Minibinder mutations against [ribosomal protein bS18]-alanine N-acetyltransferase

The target is [ribosomal protein bS18]-alanine N-acetyltransferase from a Mollicutes bacterium; the sequence may be one domain of it.

Target sequence: MIREYDSRDIMYIEQIGQVISENYKFKINPFIKCYVYDLGAKIVGFVVFSVMYEQTEIIDIAVAEEEQRKSIGTKLLQAVLSECKKQNCESVTLEVRNSNKKAISFYKKLGFREISTRKSYYHDGEDALIMIKMVV
Starting binder sequence: DDVKDEIFRYLFSKMIEFIDEDLTPEEFKEKMKEETKFAFKQYGLNYDEEYGLKSDDYEVTVRVRKKDGKLEAMMVIKRIYQ

Backbone model:
């Protein structure tokens, strides 16, 4: 079940977020939302995103390593797309390392397309690919 | 992430201040860009002078619009992970 996070989830969000960075820290502010994928006994994934007028941005998305084969990422992204539509947003965007072909392929299967490149976006000088999905 | 939170609070206070000024959306974004560069500098962060909203470790996104003659704005800061 996908639901908004609550304060009891923060420790688990930070544990799952280690797939992004070993020192991942979860912080919310007035302009950011977070959904979790709840299996009843534990959460297994989360998505952090912002809805900023006509555009929604994916900030962080992570699935627990042992659960990555169950389309959890797909369902999390579909929930963001549904929220974007509910809020009358026009699109969802994200950044991904140009070298991350697995993630790029994943987003393309969900209807995201490449729109631009941001040169030297990442700390090591790698470019970011900007991908967008229009919400109909 | 104490740095992200501190930069957010500083920039949020500036956003509130600038909303009440008689600015165009473009002037508002430019002022937020200058404040973002100032905040990055205060924390020793390496940042892009031309862009102004991105350092090596953080990016600030500012959205602003004019509705019924008044500015409305939103702001997010995110960590760029290695």
């Amino acid at each position: 079940m996908i639901r908004e996070y609550d304060s009891r989830d923060i420790m688990y969000i930070e544990q799952i977020g280690q797939v992004i960075s070993e020192n991942y820290k979860f912080k919310i502010n007035p302009f950011i939302k977070c959904y979790v994928y709840d299996l009843g006994a534990k959460i297994v994934g989360f998505v952090v995103f912002s809805v900023m007028y006509e555009q929604t941005e994916i900030i962080d998305i992570a699935v627990a390593e042992e659960e990555q084969r169950k389309s959890i990422g797909t369902k999390l992204l579909q929930a963001v797309l549904s929220e974007c539509k509910k809020q009358n947003c026009e699109s969802v965007t994200l950044e991904v390392r140009n070298s991350n072909k697995k993630a790029i392929s994943f987003y393309k299967k969900l209807g995201f397309r490449e729109i631009s490149t941001r040169k030297s976006y990442y700390h090591d000088g790698e470019d970011a690919l900007i991908m967008i999905k229009m919400v109909v | 992430d104490d740095v992200k939170d501190e930069i957010f609070r500083y920039l949020f206070s500036k956003m509130i201040e600038f909303i009440d000024e008689d600015l165009t959306p473009e002037e508002f974004k430019e002022k937020m860009k200058e404040e973002t560069k100032f905040a990055f500098k205060q924390y020793g962060l390496n940042y892009d002078e031309e862009y102004g909203l991105k350092s090596d470790d953080y990016e600030v996104t500012v959205r602003v619009r004019k509705k019924d003659g008044k500015l409305e704005a939103m702001m997010v800061i995110k960590r760029i992970y290695q």

All structures and binding effects here are computed from modelled interfaces; none is measured.

Trial 1. The first set of mutations is F8→M/D56→N/K78→L. In the starting design, F8 on helix 1 lies against the target's N29, P30 and F31, and D56, in a loop, sits against the target's H123. K78, on strand 2, forms salt bridges with the target's E57 and E95, covers I59 and hydrogen-bonds to Y121. The predicted effect is strongly negative, and the starting design remains the best design so far. The model gives no reliable placement for the variant, so its new contacts can't be read. Leucine has no charge to offer the two target acids, which may contribute, but the trial doesn't separate the three mutations.

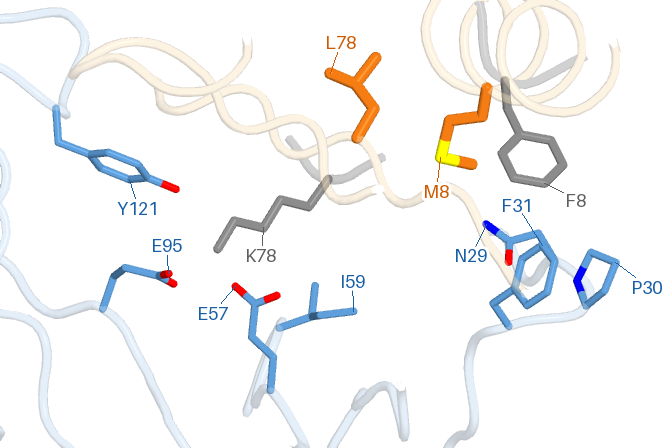
F8→M and K78→L laid onto the earlier design's pose, with the old side chains gray, the new ones orange and target residues N29, P30, F31, E57, I59, E95 and Y121 blue. In every panel, a dashed line is a polar contact in that particular model; the text goes by what most predictions agree on, which may be fewer bonds.

Trial 2. Next comes E59→Q/M75→A/Y81→H on the starting design. E59, on strand 1, has a salt bridge with the target's R118 and a hydrogen bond to Y121, though it also sits near the acidic E95. M75, on strand 2, makes only slight contact with the target, and Y81, in a loop near the end of the chain, rests against I20, S21 and Y24. Predicted binding is essentially unchanged, so none of the mutations is carried forward. Q59 keeps only a light contact with Y121, and H81 no longer reaches Y24. Glutamine loses the attraction to R118 but also the repulsion from E95, and these may roughly cancel.

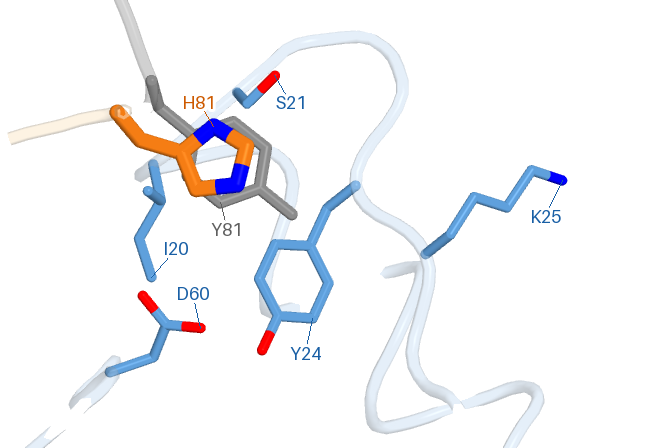
Y81→H beside target residues I20, S21, Y24, K25 and D60.

Trial 3. F8→H/Y51→F/K78→P again changes F8, against the target's N29, P30 and F31, and K78, which pairs with E57 and E95. It also changes Y51, a loop residue lying against the target's R118. There is a large predicted loss, and the starting design stays in place. Again no trustworthy pose emerges. Proline, like leucine, lacks the positive charge that faces the two target acids, a possible reason, although F8 and Y51 change too.

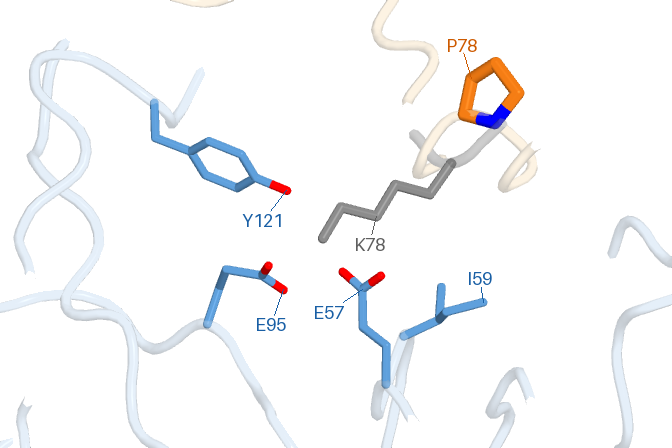
K78→P beside target residues E57, I59, E95 and Y121.

Trial 4. I80→L is tested alone. I80, in the loop after strand 2, lies against both Y121 and Y122 of the target. Predicted affinity falls, and I80 is kept. L80 still meets Y121 but loses Y122. The two side chains are equally greasy and have the same number of atoms, so the difference probably lies in shape.

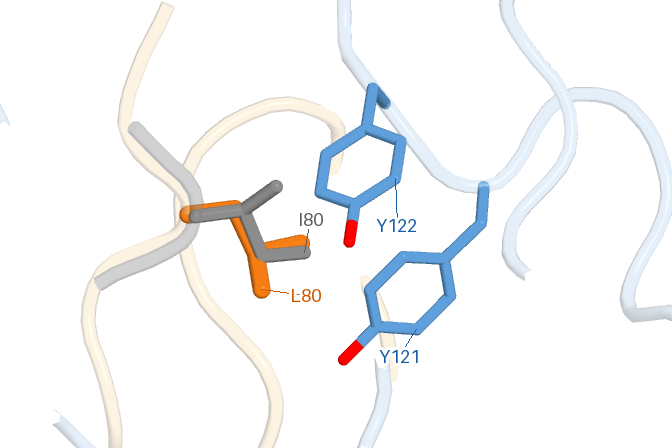
I80→L beside target residues Y121 and Y122.

Trial 5. K78→E/Y81→F puts a negative charge where K78 pairs with the target's E57 and E95, and removes the hydroxyl from Y81, which rests against I20, S21 and Y24. Predicted binding is greatly reduced, and the best design so far is still the starting one. The variant has no dependable pose. Glutamate would face two target acids of its own charge, a likely source of repulsion, though the pair leaves the share of each mutation open.

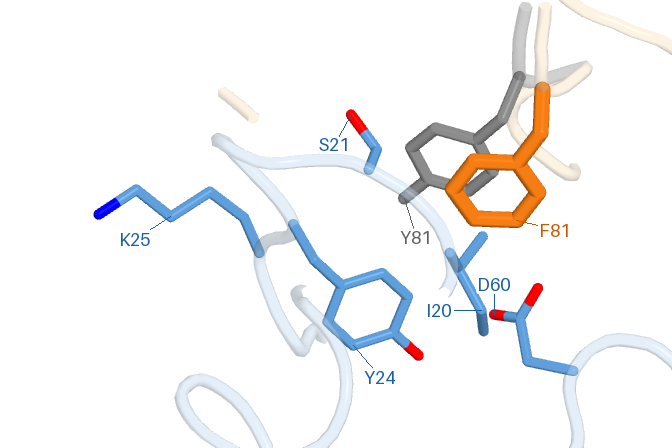
Y81→F laid onto the earlier design's pose, beside target residues I20, S21, Y24, K25 and D60.

Trial 6. F8→L/M74→A/V76→L alters three greasy residues. F8 lies against the target's N29, P30 and F31; on strand 2, M74 covers F31, M52 and Y53, and V76 covers I32 and M52. The predicted effect is negative, so all three revert. A74 and L76 keep their listed neighbors, whereas L8 keeps only N29. Leucine lacks the flat ring of phenylalanine, which may explain the weaker hold, but the mutations aren't separated.

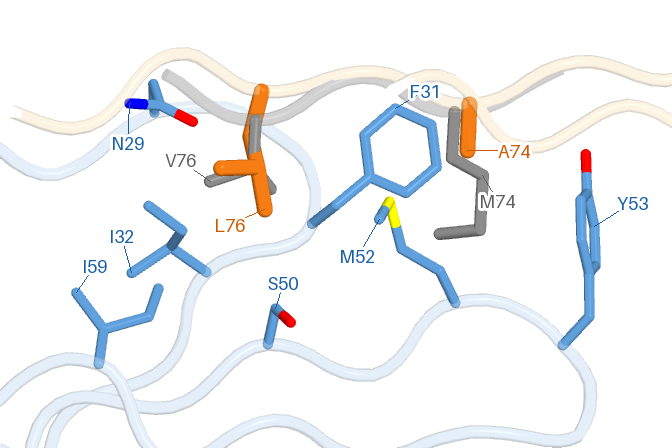
M74→A and V76→L beside target residues N29, F31, I32, S50, M52, Y53 and I59.

Trial 7. K4→Y is a single mutation near the start of helix 1, where K4 has no lasting contact with the target. Predicted binding is improved, and Y4 is carried forward in the new best design so far. Y4 lies against the target's K27 and hydrogen-bonds to N29. Elsewhere, the binder's D56 (through its backbone) and D57 gain hydrogen bonds to H123, while K78 loses its bond to Y121. A neutral aromatic ring can probably settle beside K27, where another lysine would be repelled.

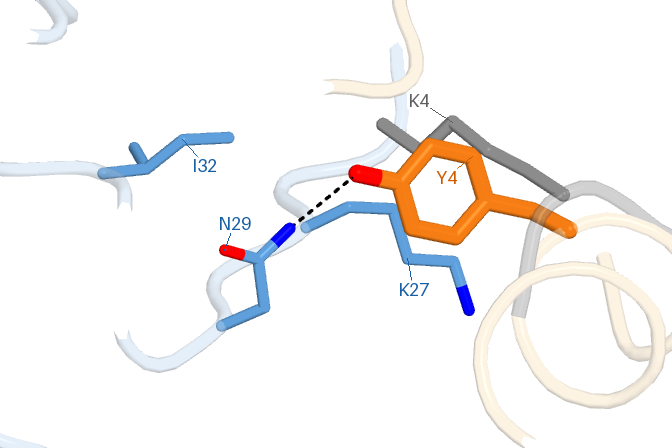
K4→Y beside target residues K27, N29 and I32.

Trial 8. On the Y4 design, the mutations are D5→E/R65→G/Q82→R. D5, on helix 1, has a salt bridge with the target's K27; R65, on strand 1, covers Y53; Q82, at the end of the chain, hydrogen-bonds to H123 and, through its backbone, to R97. The result is a predicted loss, and the Y4 design stands. E5 keeps the salt bridge, but G65 has no steady contact and R82 retains only its packing against H123. Glycine has no side chain to cover Y53, a plausible part of the loss.

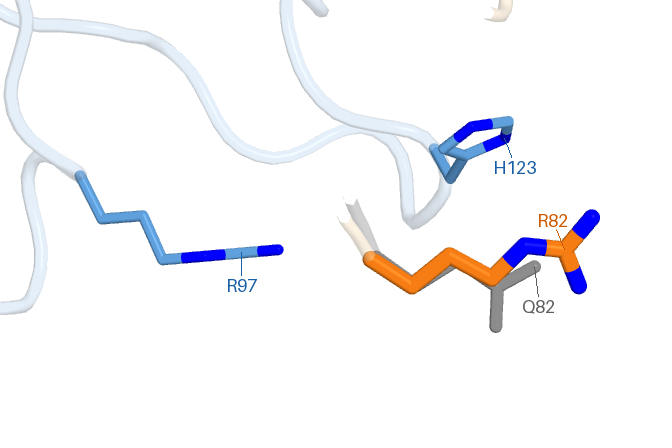
Q82→R beside target residues R97 and H123.

Trial 9. E59→D/V76→I makes two conservative changes on the strands. E59 bonds to the target's R118 and Y121 near E95, and V76 lies against I32 and M52. Predicted affinity rises, and both D59 and I76 join Y4 in the best design so far. D59 keeps every listed contact of E59. I76 now meets S50, M52, E57 and I59 in place of I32 and M52 alone, and the binder's R63 gains a salt bridge with E57, while Y4 loses its bond to N29. The slightly larger isoleucine may cover more greasy surface, but the two mutations come together.

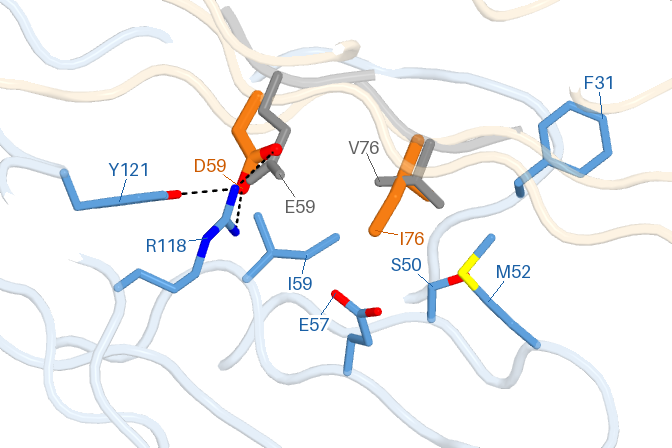
E59→D and V76→I beside target residues F31, S50, M52, E57, I59, R118 and Y121.

Trial 10. F8→I/R63→K returns to F8, against N29, P30 and F31 of the target, and adds R63 on strand 1. R63 lies over M52 and Y53, hydrogen-bonds to Q55 and has a salt bridge with E57. Predicted binding is reduced, and neither mutation is kept. I8 holds on to N29 only, and K63 keeps its packing but loses both polar links. Lysine carries the same charge with fewer hydrogen-bonding groups, which may matter here, as may the missing ring at position 8.

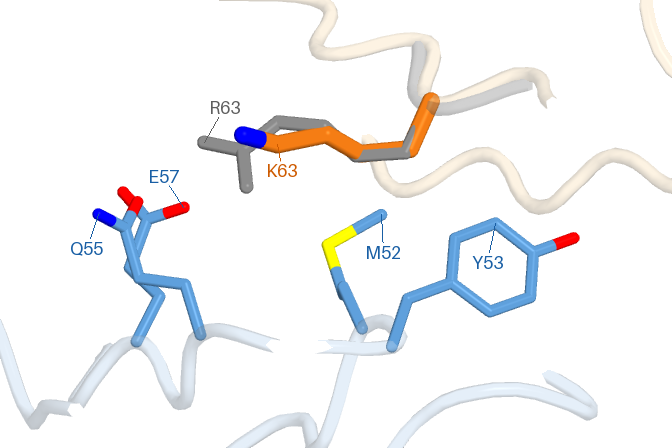
R63→K beside target residues M52, Y53, Q55 and E57.

Trial 11. F8→Y/I76→Y places tyrosine at two greasy positions: F8, by the target's N29, P30 and F31, and I76, by S50, M52, E57 and I59. The outcome is a predicted loss, and the best design so far is unchanged. Y8 touches only N29. Y76 keeps all its neighbors, adds I32 and hydrogen-bonds to E57, yet the binder's T61 loses M52 and Y51 loses R118. The extra contacts at Y76 evidently don't make up for the rest, and the trial can't say which mutation costs more.

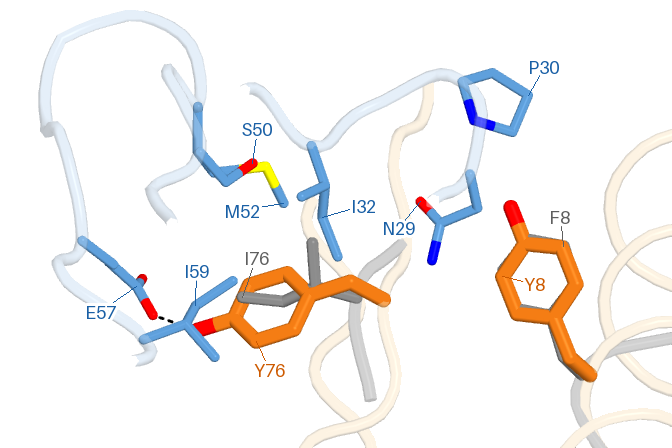
F8→Y and I76→Y beside target residues N29, P30, I32, S50, M52, E57 and I59.

Trial 12. E72→L/A73→M/K78→R works along strand 2. E72 and A73 each form a backbone hydrogen bond to the target's Y53, and K78 pairs with E57 and E95 while covering I59. The predicted loss is large, and all three are dropped. R78 keeps both salt bridges and I59. L72 merely rests against Y53, M73 has only faint contact with F31 and M52, and both backbone bonds are gone. Their loss is the clearest likely reason, though K78→R can't be cleared of blame.

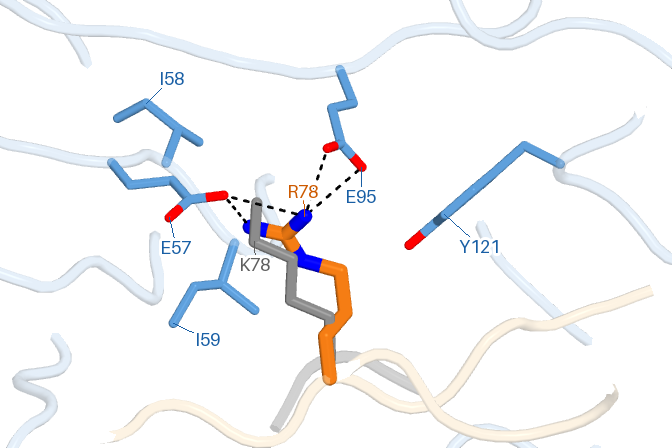
K78→R beside target residues E57, I58, I59, E95 and Y121.

Trial 13. D59→L/T61→R/R65→K changes three residues on strand 1. D59 pairs with the target's R118 and bonds to Y121, T61 rests against M52, and R65 covers Y53. The predicted effect is negative, leaving the best design so far as it was. L59 has only faint contact with its old neighbors. R61 gains salt bridges with E57 and E95 but sits near the positive R118, and K65 still covers Y53. An uncharged leucine can't pair with R118, a probable cost within this mixed result.

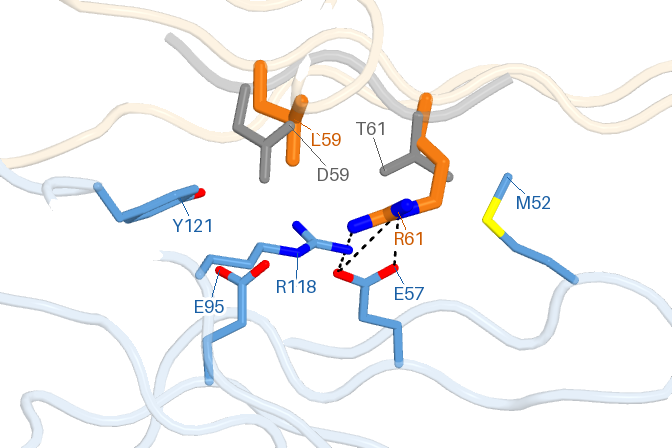
D59→L and T61→R beside target residues M52, E57, E95, R118 and Y121.

Trial 14. F8→H is now tested alone, at the helix 1 position lying against the target's N29, P30 and F31. Predicted affinity falls, and F8 stays. H8 hydrogen-bonds to N29 but gives up the packing on all three residues. Histidine is smaller and more polar than phenylalanine, so it probably suits this greasy contact less well.

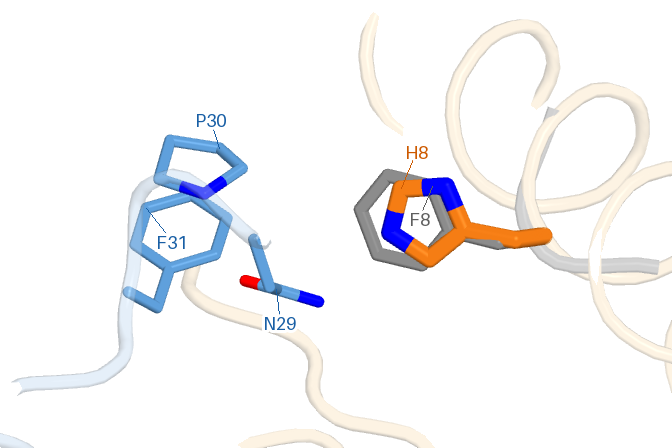
F8→H beside target residues N29, P30 and F31.

Trial 15. Y51→T/R65→L/Y81→S trims three side chains. Y51 lies against the target's R118, R65 against Y53, and Y81 against I20, S21 and Y24. There is a predicted loss, and none is carried forward. T51 has no steady contact, L65 still covers Y53, and S81 has only faint contacts, with Y24 no longer among them. Serine and threonine are probably too small to replace the tyrosine rings, but the shares of the loss are unknown.

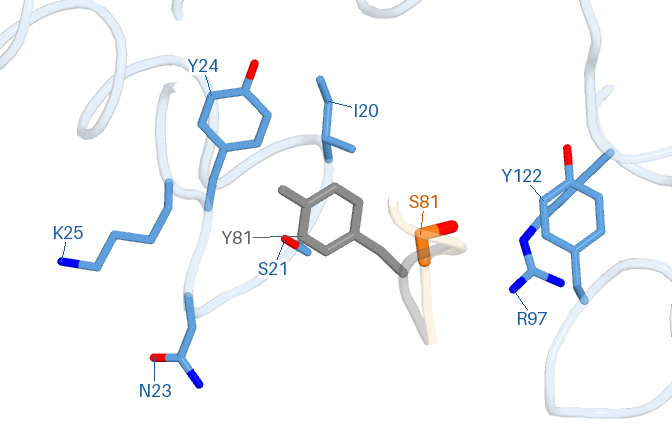
Y81→S beside target residues I20, S21, N23, Y24, K25, R97 and Y122.

Trial 16. M74→I, alone, changes a strand 2 residue that covers the target's F31, V51, M52 and Y53. Predicted binding is about the same, so M74 remains. I74 keeps F31, M52 and Y53 and loses V51. Both side chains are greasy and of similar size, which fits the small effect.

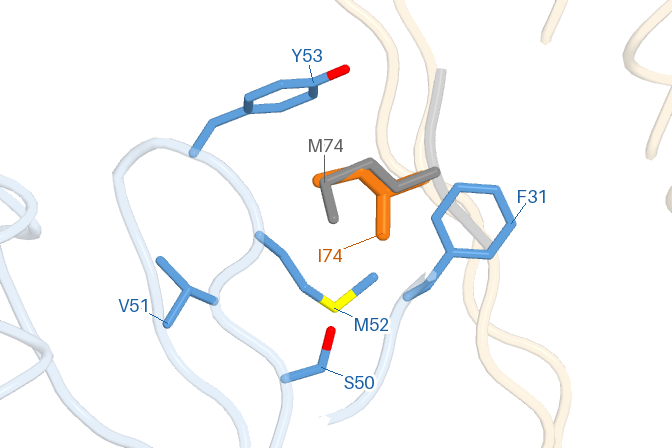
M74→I beside target residues F31, S50, V51, M52 and Y53.

Trial 17. Y4→W/F12→L/Y81→F exchanges greasy or aromatic residues for others. Y4 lies against the target's K27, F12 on helix 1 against F31, and Y81 against I20, S21 and Y24. The outcome is a predicted gain, and all three mutations enter the best design so far. Each new residue keeps the listed contacts of the old one. The visible gains are elsewhere: the binder's M75 forms a backbone hydrogen bond to N29, and R79 bonds to the backbone of K25 and forms a salt bridge with D60. These may account for the improvement, but the contacts don't show which mutation brings them about.

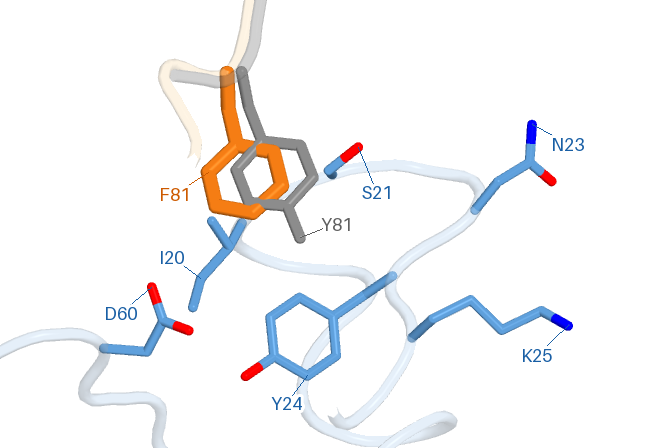
Y81→F beside target residues I20, S21, N23, Y24, K25 and D60.

The design from trial 17 is the best overall, with a large predicted gain over the start. It carries K4→W, F12→L, E59→D, V76→I and Y81→F.

Final binder sequence: DDVWDEIFRYLLSKMIEFIDEDLTPEEFKEKMKEETKFAFKQYGLNYDEEYGLKSDDYDVTVRVRKKDGKLEAMMIIKRIFQ

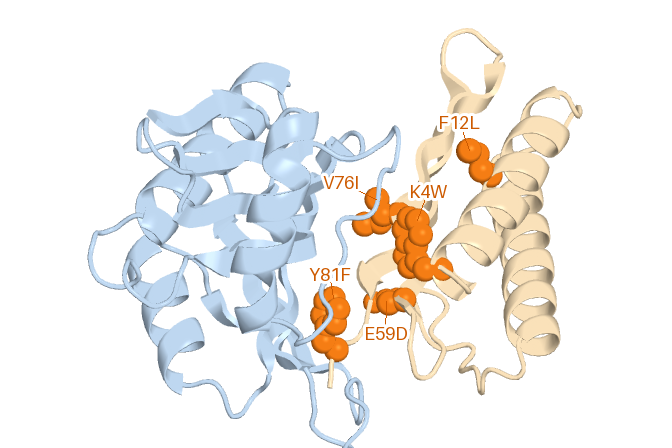
The whole final complex, with the target pale blue, the binder pale orange and the side chains that differ from the start shown as orange spheres.

What this target wants from a binder

The predictions favor a greasy face on helix 1 and strand 2, set among charged pairs. Position 8 favors phenylalanine against the target's N29, P30 and F31: histidine alone costs predicted affinity, and every set that replaces F8 loses too. Position 4 favors a neutral aromatic beside K27, with tyrosine supported on its own and tryptophan only within a set. Position 12 accepts leucine against F31.

On strand 2, position 76 appears to suit isoleucine, while leucine and tyrosine appear only in losing sets. Position 74 tolerates isoleucine, and position 80 favors isoleucine over leucine against Y121 and Y122. The backbone bonds of E72 and A73 to Y53 look worth protecting.

K78 is best left as lysine, facing E57 and E95. All four replacements fall in sets with large predicted losses, even arginine, which keeps the charge, so charge alone may not be enough. Position 59 works with an acid facing R118; glutamine is tolerated in one set, and leucine appears in a losing one. R63 is best kept for its links to Q55 and E57.

At position 81, an aromatic ring seems to suit I20, S21 and Y24. Phenylalanine appears in both a gaining and a heavily losing set, the latter with K78→E, so its own effect remains unsettled. The things to avoid are acidic or uncharged residues at 78, small or polar ones at 8, and, more tentatively, very small ones at 51, 65 and 81.